The target is the bacterial very short patch repair endonuclease.

Target sequence: MTDNLTKKQRKHTMKQVRSKNTKPEWIVRRTVFRLGFRYRLHRKDLPGKPDLVFPGRKKIIFVHGCFWHQHQGCPASNRPASNTEYWNRKLDRNMERDQKNIEALENDGWRVLVIWECQIKDGEQLKTIIRDFFED

Starting nanobody, numbered sequentially along its chain: EVQLVESGGGVVQPGRSLRLSCAASGFTLRIYYMSWVRQAPGKGLEWIGDISFNGFTNYNPSLKSLVTISRDDSTNTLYLQMNSLRAEDTAIYYCAKSFIPGTLRADLWGKGTLVTVSS

A model of the two together, with the target as the first chain:
Amino acid sequence: MTDNLTKKQRKHTMKQVRSKNTKPEWIVRRTVFRLGFRYRLHRKDLPGKPDLVFPGRKKIIFVHGCFWHQHQGCPASNRPASNTEYWNRKLDRNMERDQKNIEALENDGWRVLVIWECQIKDGEQLKTIIRDFFED
Amino acid sequence: EVQLVESGGGVVQPGRSLRLSCAASGFTLRIYYMSWVRQAPGKGLEWIGDISFNGFTNYNPSLKSLVTISRDDSTNTLYLQMNSLRAEDTAIYYCAKSFIPGTLRADLWGKGTLVTVSS
């Protein structure tokens, strides 16, 4: 009984740790932190409430879910087969809003990187893109 | 050394087709947005289109029927196919590396290749 509960408790704890570690935002934050870059979580006055903001470098990182932000060409962005009018309107509106927010940030002098959840799986590619983004 | 080098420019007759190449060295081009941009004499930059890391292409609506962007990952090379060329397509053609699509604020530019369309 006690031994069985202890094993179950260990498995549950490992599941929780893996869940946190695989969440796209956490992976990007950890990668950025380990590369030595300091960030602030979004500022309330910035278009799109960016996931990571680097004010001293005038740089922004968005971490986008492929479905919600409609990553073109990605299988994870396939739209539901039912209720198509609702989903098309909602997802098209998201794409339009994302484009306008990024344009506004760029016009205000920000450099913007978008990282899609499907890109997170390759940790070395992720490090490469982030490191390159911060090299001027 | 990190660089982009365009090639394939030259003088062509109106109505002909031309394929431009952009060789990338020092980085893997397929992990970025890669774009083609042109500048006609005395004009500003005009975005032609881009290709994303997953192969999806997006084009300037005014040029969409005349151009095709493709990529060969094995040779780390970007291509621009142009058809039915007109005198107004005379320009310096640049390839560029970006972190987002649809932008003229690229992080790396090639030196360009001149295309002259003349009868």

All structures and binding effects described here are computed predictions, not measurements.

What happens when the binder's CDR1 takes the change Y33F? The variant scores far below the starting design, which remains the baseline. Binder Tyr33 only grazes target Trp116, yet with phenylalanine there the nanobody has no reliable placement on the target. The change removes just a hydroxyl group, and so light a contact does not explain so large a drop.

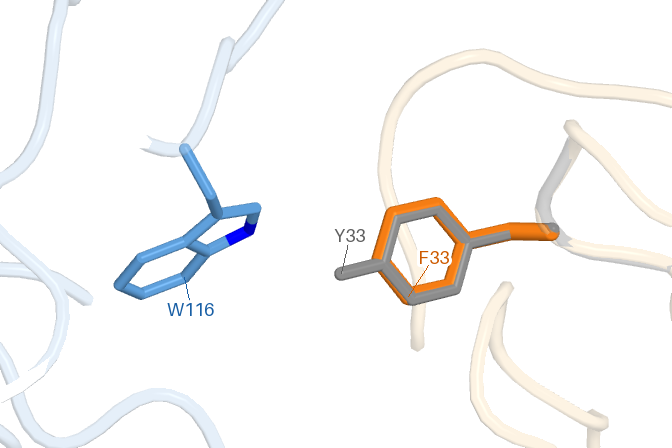
Y33F beside target Trp116, with the variant laid onto the earlier pose, the old side chain gray, the new one orange and the target blue. Here and below, any dashes link polar atoms that lie close in one sampled model; the text goes by what most predictions agree on, which may be fewer bonds.

How does Y33F fare together with F99Y in CDR3? The pair is inferior to the baseline by the score and is set aside. The nanobody adopts a different pose. Its Phe99 lay against target Leu113, Ile129, Asp132 and Phe133, a largely hydrophobic patch, whereas Tyr99 meets the target's polar Glu96, Gln99, Lys100 and Glu103, hydrogen bonding to the last. Binder residue 33 moves from target Trp116 to Gln72 and Gln99. Leaving the hydrophobic patch may be part of the cost.

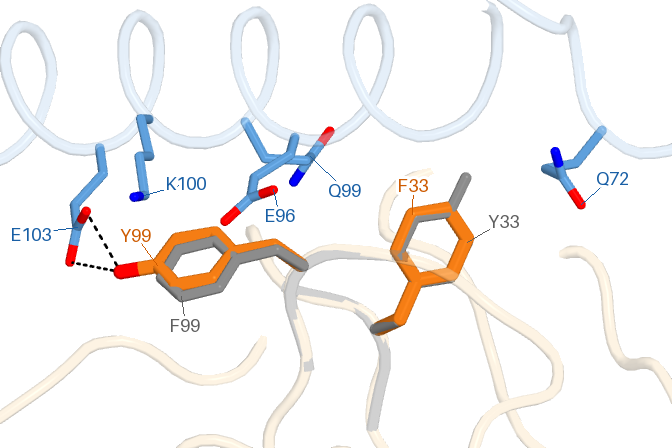
F99Y and Y33F with target Gln72, Glu96, Gln99, Lys100 and Glu103, the old binder laid onto the new pose.

What does Y32K do in CDR1? It scores far below the baseline. Binder Tyr32 rests against target Asp132 and hydrogen bonds to it, while the lysine variant has no dependable pose. Lysine might seem a natural partner for aspartate, but its flexible chain probably cannot replace a ring that both packs and holds a hydroxyl in position. Tyr32 stays.

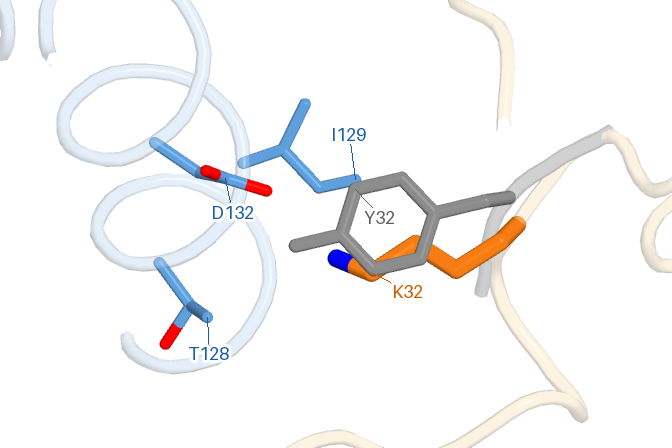
Y32K near target Thr128, Ile129 and Asp132, with the variant laid onto the earlier pose.

And what of D107Y in CDR3? This variant scores above the starting design and becomes the baseline. Binder Asp107 formed a salt bridge with target Arg111; Tyr107 instead lies against that arginine and reaches target Phe133 and Asp136. Binder Arg105 also gains packing against target Glu106. A broad ring can cover both an arginine and a hydrophobic neighbour, which seems to be worth more here than the charge pair.

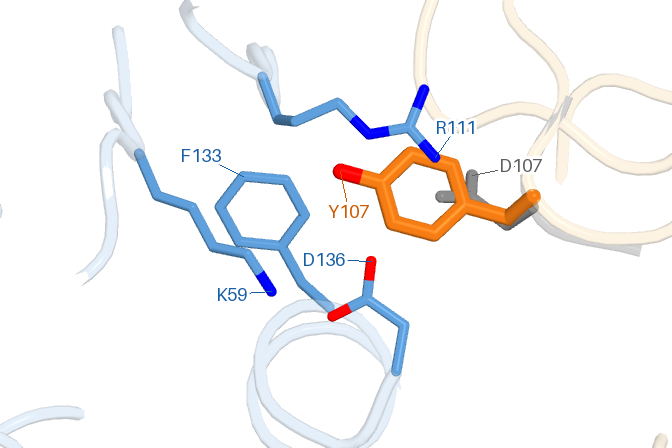
D107Y with target Lys59, Arg111, Phe133 and Asp136.

Where does N54Y in CDR2, combined with I100P in CDR3, leave the design? It is far inferior by the score, and neither change is kept. In the baseline, binder Asn54 hydrogen bonds to the backbone of target Gln72 and Gly73, and binder Ile100 sits against the target strand from Val112 to Val114. The variant cannot be placed with confidence. Tyrosine may crowd the target loop, or proline may distort CDR3, but the two effects cannot be separated.

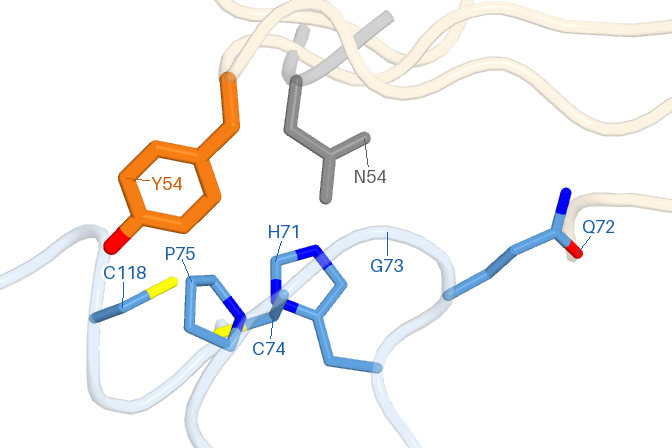
N54Y with target His71, Gln72, Gly73, Cys74, Pro75 and Cys118.

What if CDR2 takes N54Q and F56K instead? The result scores far below the baseline and is discarded. The pose shifts, and binder Gln54 bonds to target Gln125 in place of the loop backbone that Asn54 held. Binder Phe56 covered target Gln72 and Gly73, but Lys56 meets only Gly73. Farther away, binder Thr103 loses its bond to target Glu106, and binder Tyr107 leaves target Phe133 and Asp136. This suggests that CDR2 helps position the whole nanobody.

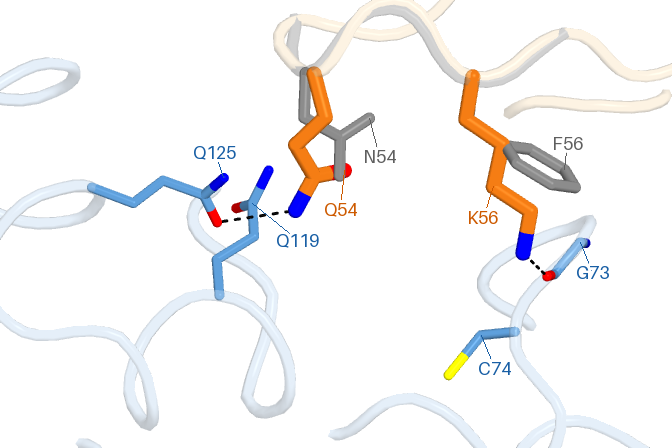
N54Q and F56K with target Gly73, Cys74, Gln119 and Gln125, the old binder laid onto the new pose.

How do R30H and I31Y work together in CDR1? They score below the baseline, which stands. Binder Arg30 only brushed target Gln125, and His30 makes no lasting contact. Binder Tyr31 meets the same target helix residues as Ile31 did: Gln125, Thr128 and Ile129. The larger ring finds no new partner, though these contacts do not reveal which change causes the decline.

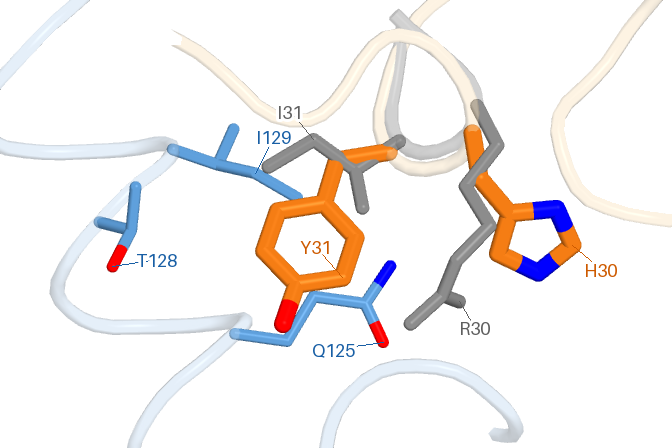
I31Y and R30H beside target Gln125, Thr128 and Ile129.

What comes of pairing F99Y with G102R in CDR3? This variant is superior by the score, and both changes enter the baseline. Binder Tyr99 keeps the patch that Phe99 occupied and adds hydrogen bonds to target Asp136 and the backbone of target Asp132 and Phe133. Binder Arg102 lightly touches target Gln72 and Gln99, where glycine had no stable contact. Binder Lys97 gains a salt bridge to target Asp136, while binder Tyr107 loses target Phe133. The new hydroxyl plausibly helps by satisfying polar groups at the patch's edge, but Arg102 may contribute too.

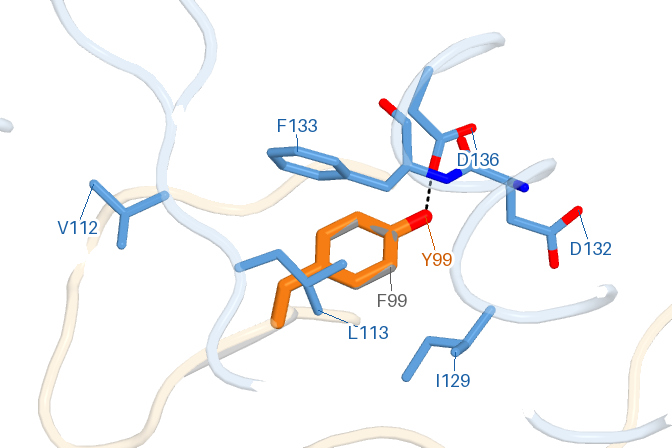
F99Y among target Val112, Leu113, Ile129, Asp132, Phe133 and Asp136.

How does this baseline respond to N54Y in CDR2 with Y107D in CDR3? The variant scores far below it and is dropped. No trustworthy pose emerges once binder Asn54, bonded to the backbone of target Gln72 and Gly73, and binder Tyr107, resting on target Arg111 and Asp136, are both replaced. Either loss could matter: aspartate has already scored below tyrosine at 107, and N54Y has appeared in another steep fall.

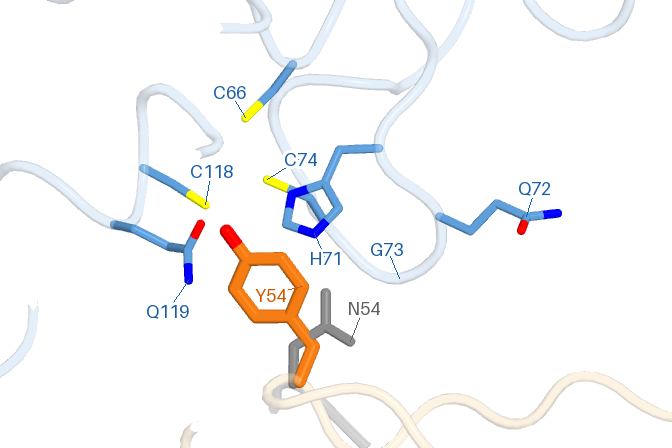
N54Y near target His71, Gln72, Gly73, Cys74, Cys118 and Gln119, with the variant laid onto the earlier pose.

What does Y33F alone do in the present baseline? It is again inferior by the score, though less steeply, so tyrosine stays. Binder Tyr33 now hydrogen bonds to target Trp116, and Phe33, lacking the hydroxyl, merely skims it. Binder Asn54 also loses its packing against target Gly73. Here the missing hydrogen bond offers a likely explanation.

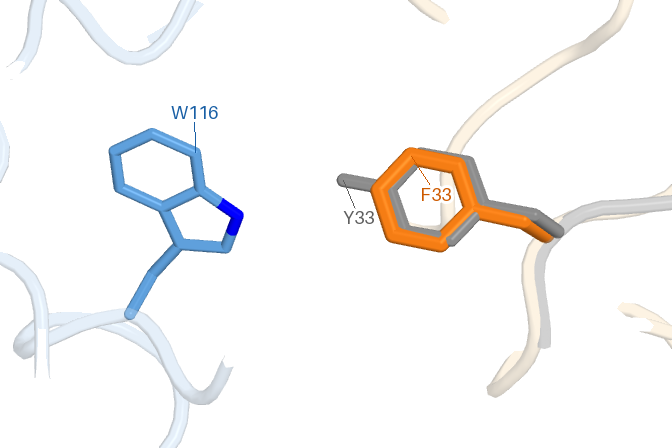
Y33F next to target Trp116.

What follows from Y99L and Y107D, both in CDR3? The variant is far inferior by the score, and the baseline keeps both tyrosines. The prediction settles on no clear pose. At binder position 99, leucine is hydrophobic but cannot make tyrosine's side-chain bonds to target Asp132, Phe133 and Asp136. At 107, aspartate removes the ring beside target Arg111 and may repel target Asp136. How the loss divides between them is unknown.

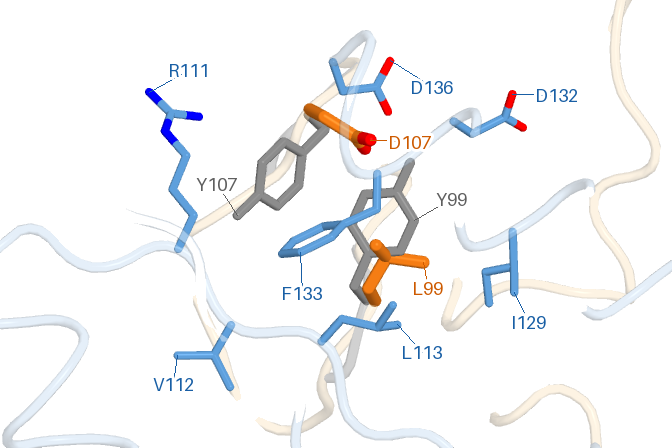
Y99L and Y107D near target Arg111, Leu113, Ile129, Asp132, Phe133 and Asp136, with the variant laid onto the earlier pose.

What about two threonines, I31T in CDR1 and F56T in CDR2? They score far below the baseline and are not carried forward. Binder Ile31 lay against target Gln125 and Thr128, and binder Phe56 against target Gln72 and Gly73; the variant has no convincing placement. Threonine offers less nonpolar surface to the helix, and its branched shape may suit CDR2 poorly, but neither idea is tested alone.

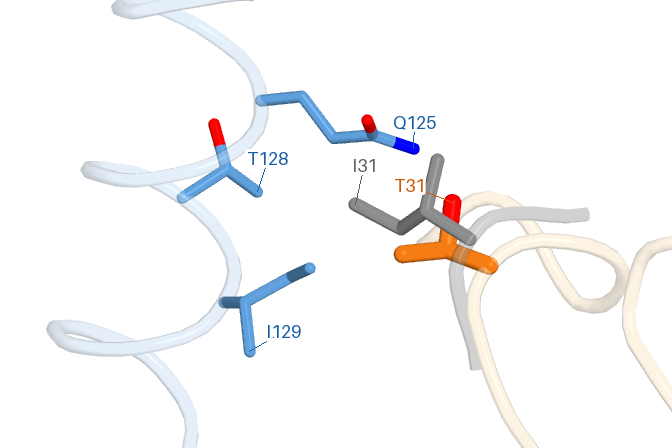
I31T beside target Gln125, Thr128 and Ile129.

How does R105N in CDR3 compare? It scores about level with the baseline, which retains arginine. Binder Arg105 sits near the similarly charged target Arg111. Asn105 removes that pairing and both touches and hydrogen bonds to target Glu106, while binder Tyr107 regains target Phe133. The contacts look more favorable and do not explain why the outcome is unchanged.

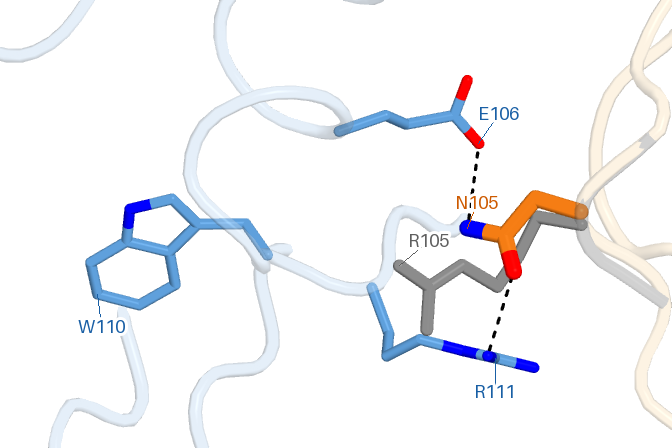
R105N with target Glu106, Trp110 and Arg111.

What is the effect of F56G in CDR2 with I100V in CDR3? The pair scores above the baseline and is carried forward. Binder Gly56 keeps only a trace of the former ring's contact with target Gln72 and Gly73, and binder Asn54 stops packing against Gly73. However, target His71 gains a hydrogen bond from binder Ser52 and packing from Asn54. Binder Val100 holds the same strand as isoleucine and adds target Ile102, while binder Tyr99 forms a backbone-to-backbone bond with target Val114. The smaller residues may let both loops settle closer, though neither change can take sole credit.

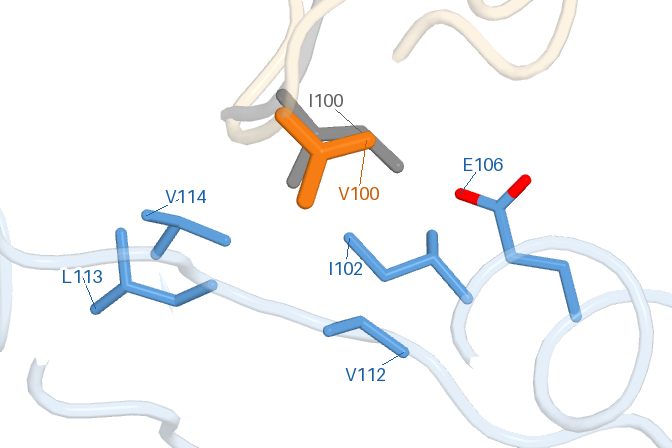
I100V with target Ile102, Glu106, Val112, Leu113 and Val114.

What does V100A do in CDR3? It is roughly equal by the score, and valine stays. Binder Val100 fits against target Ile102, Val112, Leu113 and Val114, whereas Ala100 only brushes the two valines. Meanwhile, binder Pro101 comes against target Val114, and binder Arg102 hydrogen bonds to target Gln99. These neighbours may make up for the lost packing.

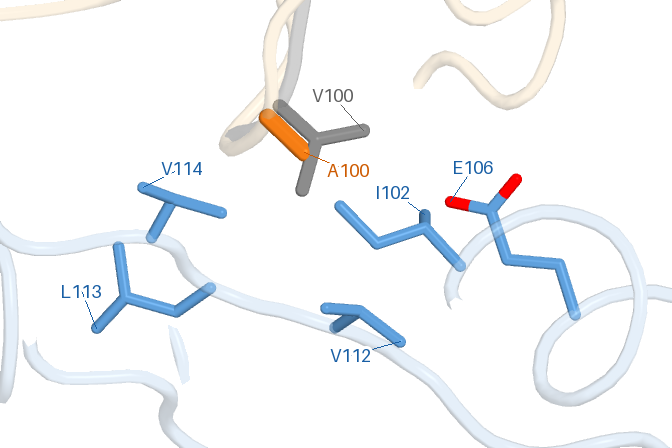
V100A with target Ile102, Glu106, Val112, Leu113 and Val114.

The best design overall carries F56G, F99Y, I100V, G102R and D107Y. It scores far above the starting nanobody, and its interface is predicted with confidence.

Final sequence: EVQLVESGGGVVQPGRSLRLSCAASGFTLRIYYMSWVRQAPGKGLEWIGDISFNGGTNYNPSLKSLVTISRDDSTNTLYLQMNSLRAEDTAIYYCAKSYVPRTLRAYLWGKGTLVTVSS

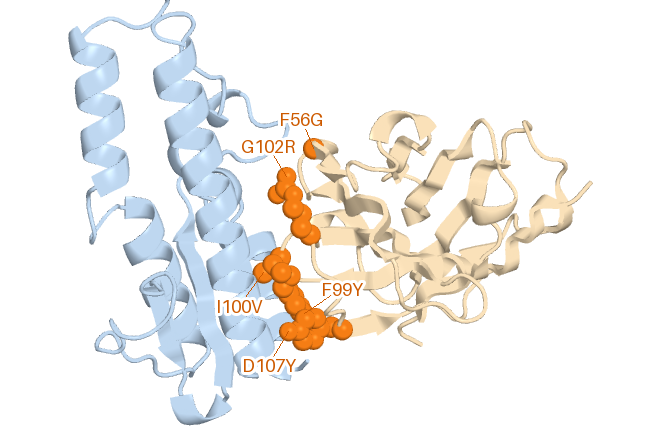
The whole final complex, with the target pale blue, the binder pale orange and the side chains that differ from the start as orange spheres.

For this target, the predictions favor a CDR3 that combines aromatic packing with polar bonds. Binder Tyr99 covers target Leu113, Ile129 and Phe133 while bonding to nearby backbone and Asp136, and binder Tyr107 lies against target Arg111 and Asp136. A small nonpolar residue at binder position 100, valine or alanine, suits the target strand. Around these, binder Lys97 pairs with target Asp136, binder Arg102 meets target Gln99, and binder Thr103 and Arg105 bond to target Glu106, with asparagine serving about equally at 105.

In CDR1, the favored residues are Ile31 and Tyr32 against the target helix from Gln125 to Asp132, and Tyr33 with its hydroxyl for target Trp116. In CDR2, they are the short polar Ser52 and Asn54 at the target loop from His71 to Gly73, with glycine at 56 as tested alongside Val100. Binder Phe53, never varied, covers target His71, Trp116, Cys118 and Gln119.

The predictions disfavor lysine at binder position 32, phenylalanine at 33 and aspartate at 107. They also caution against larger residues at 54, histidine at 30, tyrosine or threonine at 31, lysine or threonine at 56, leucine at 99 and proline at 100, although each of these appears only alongside another change.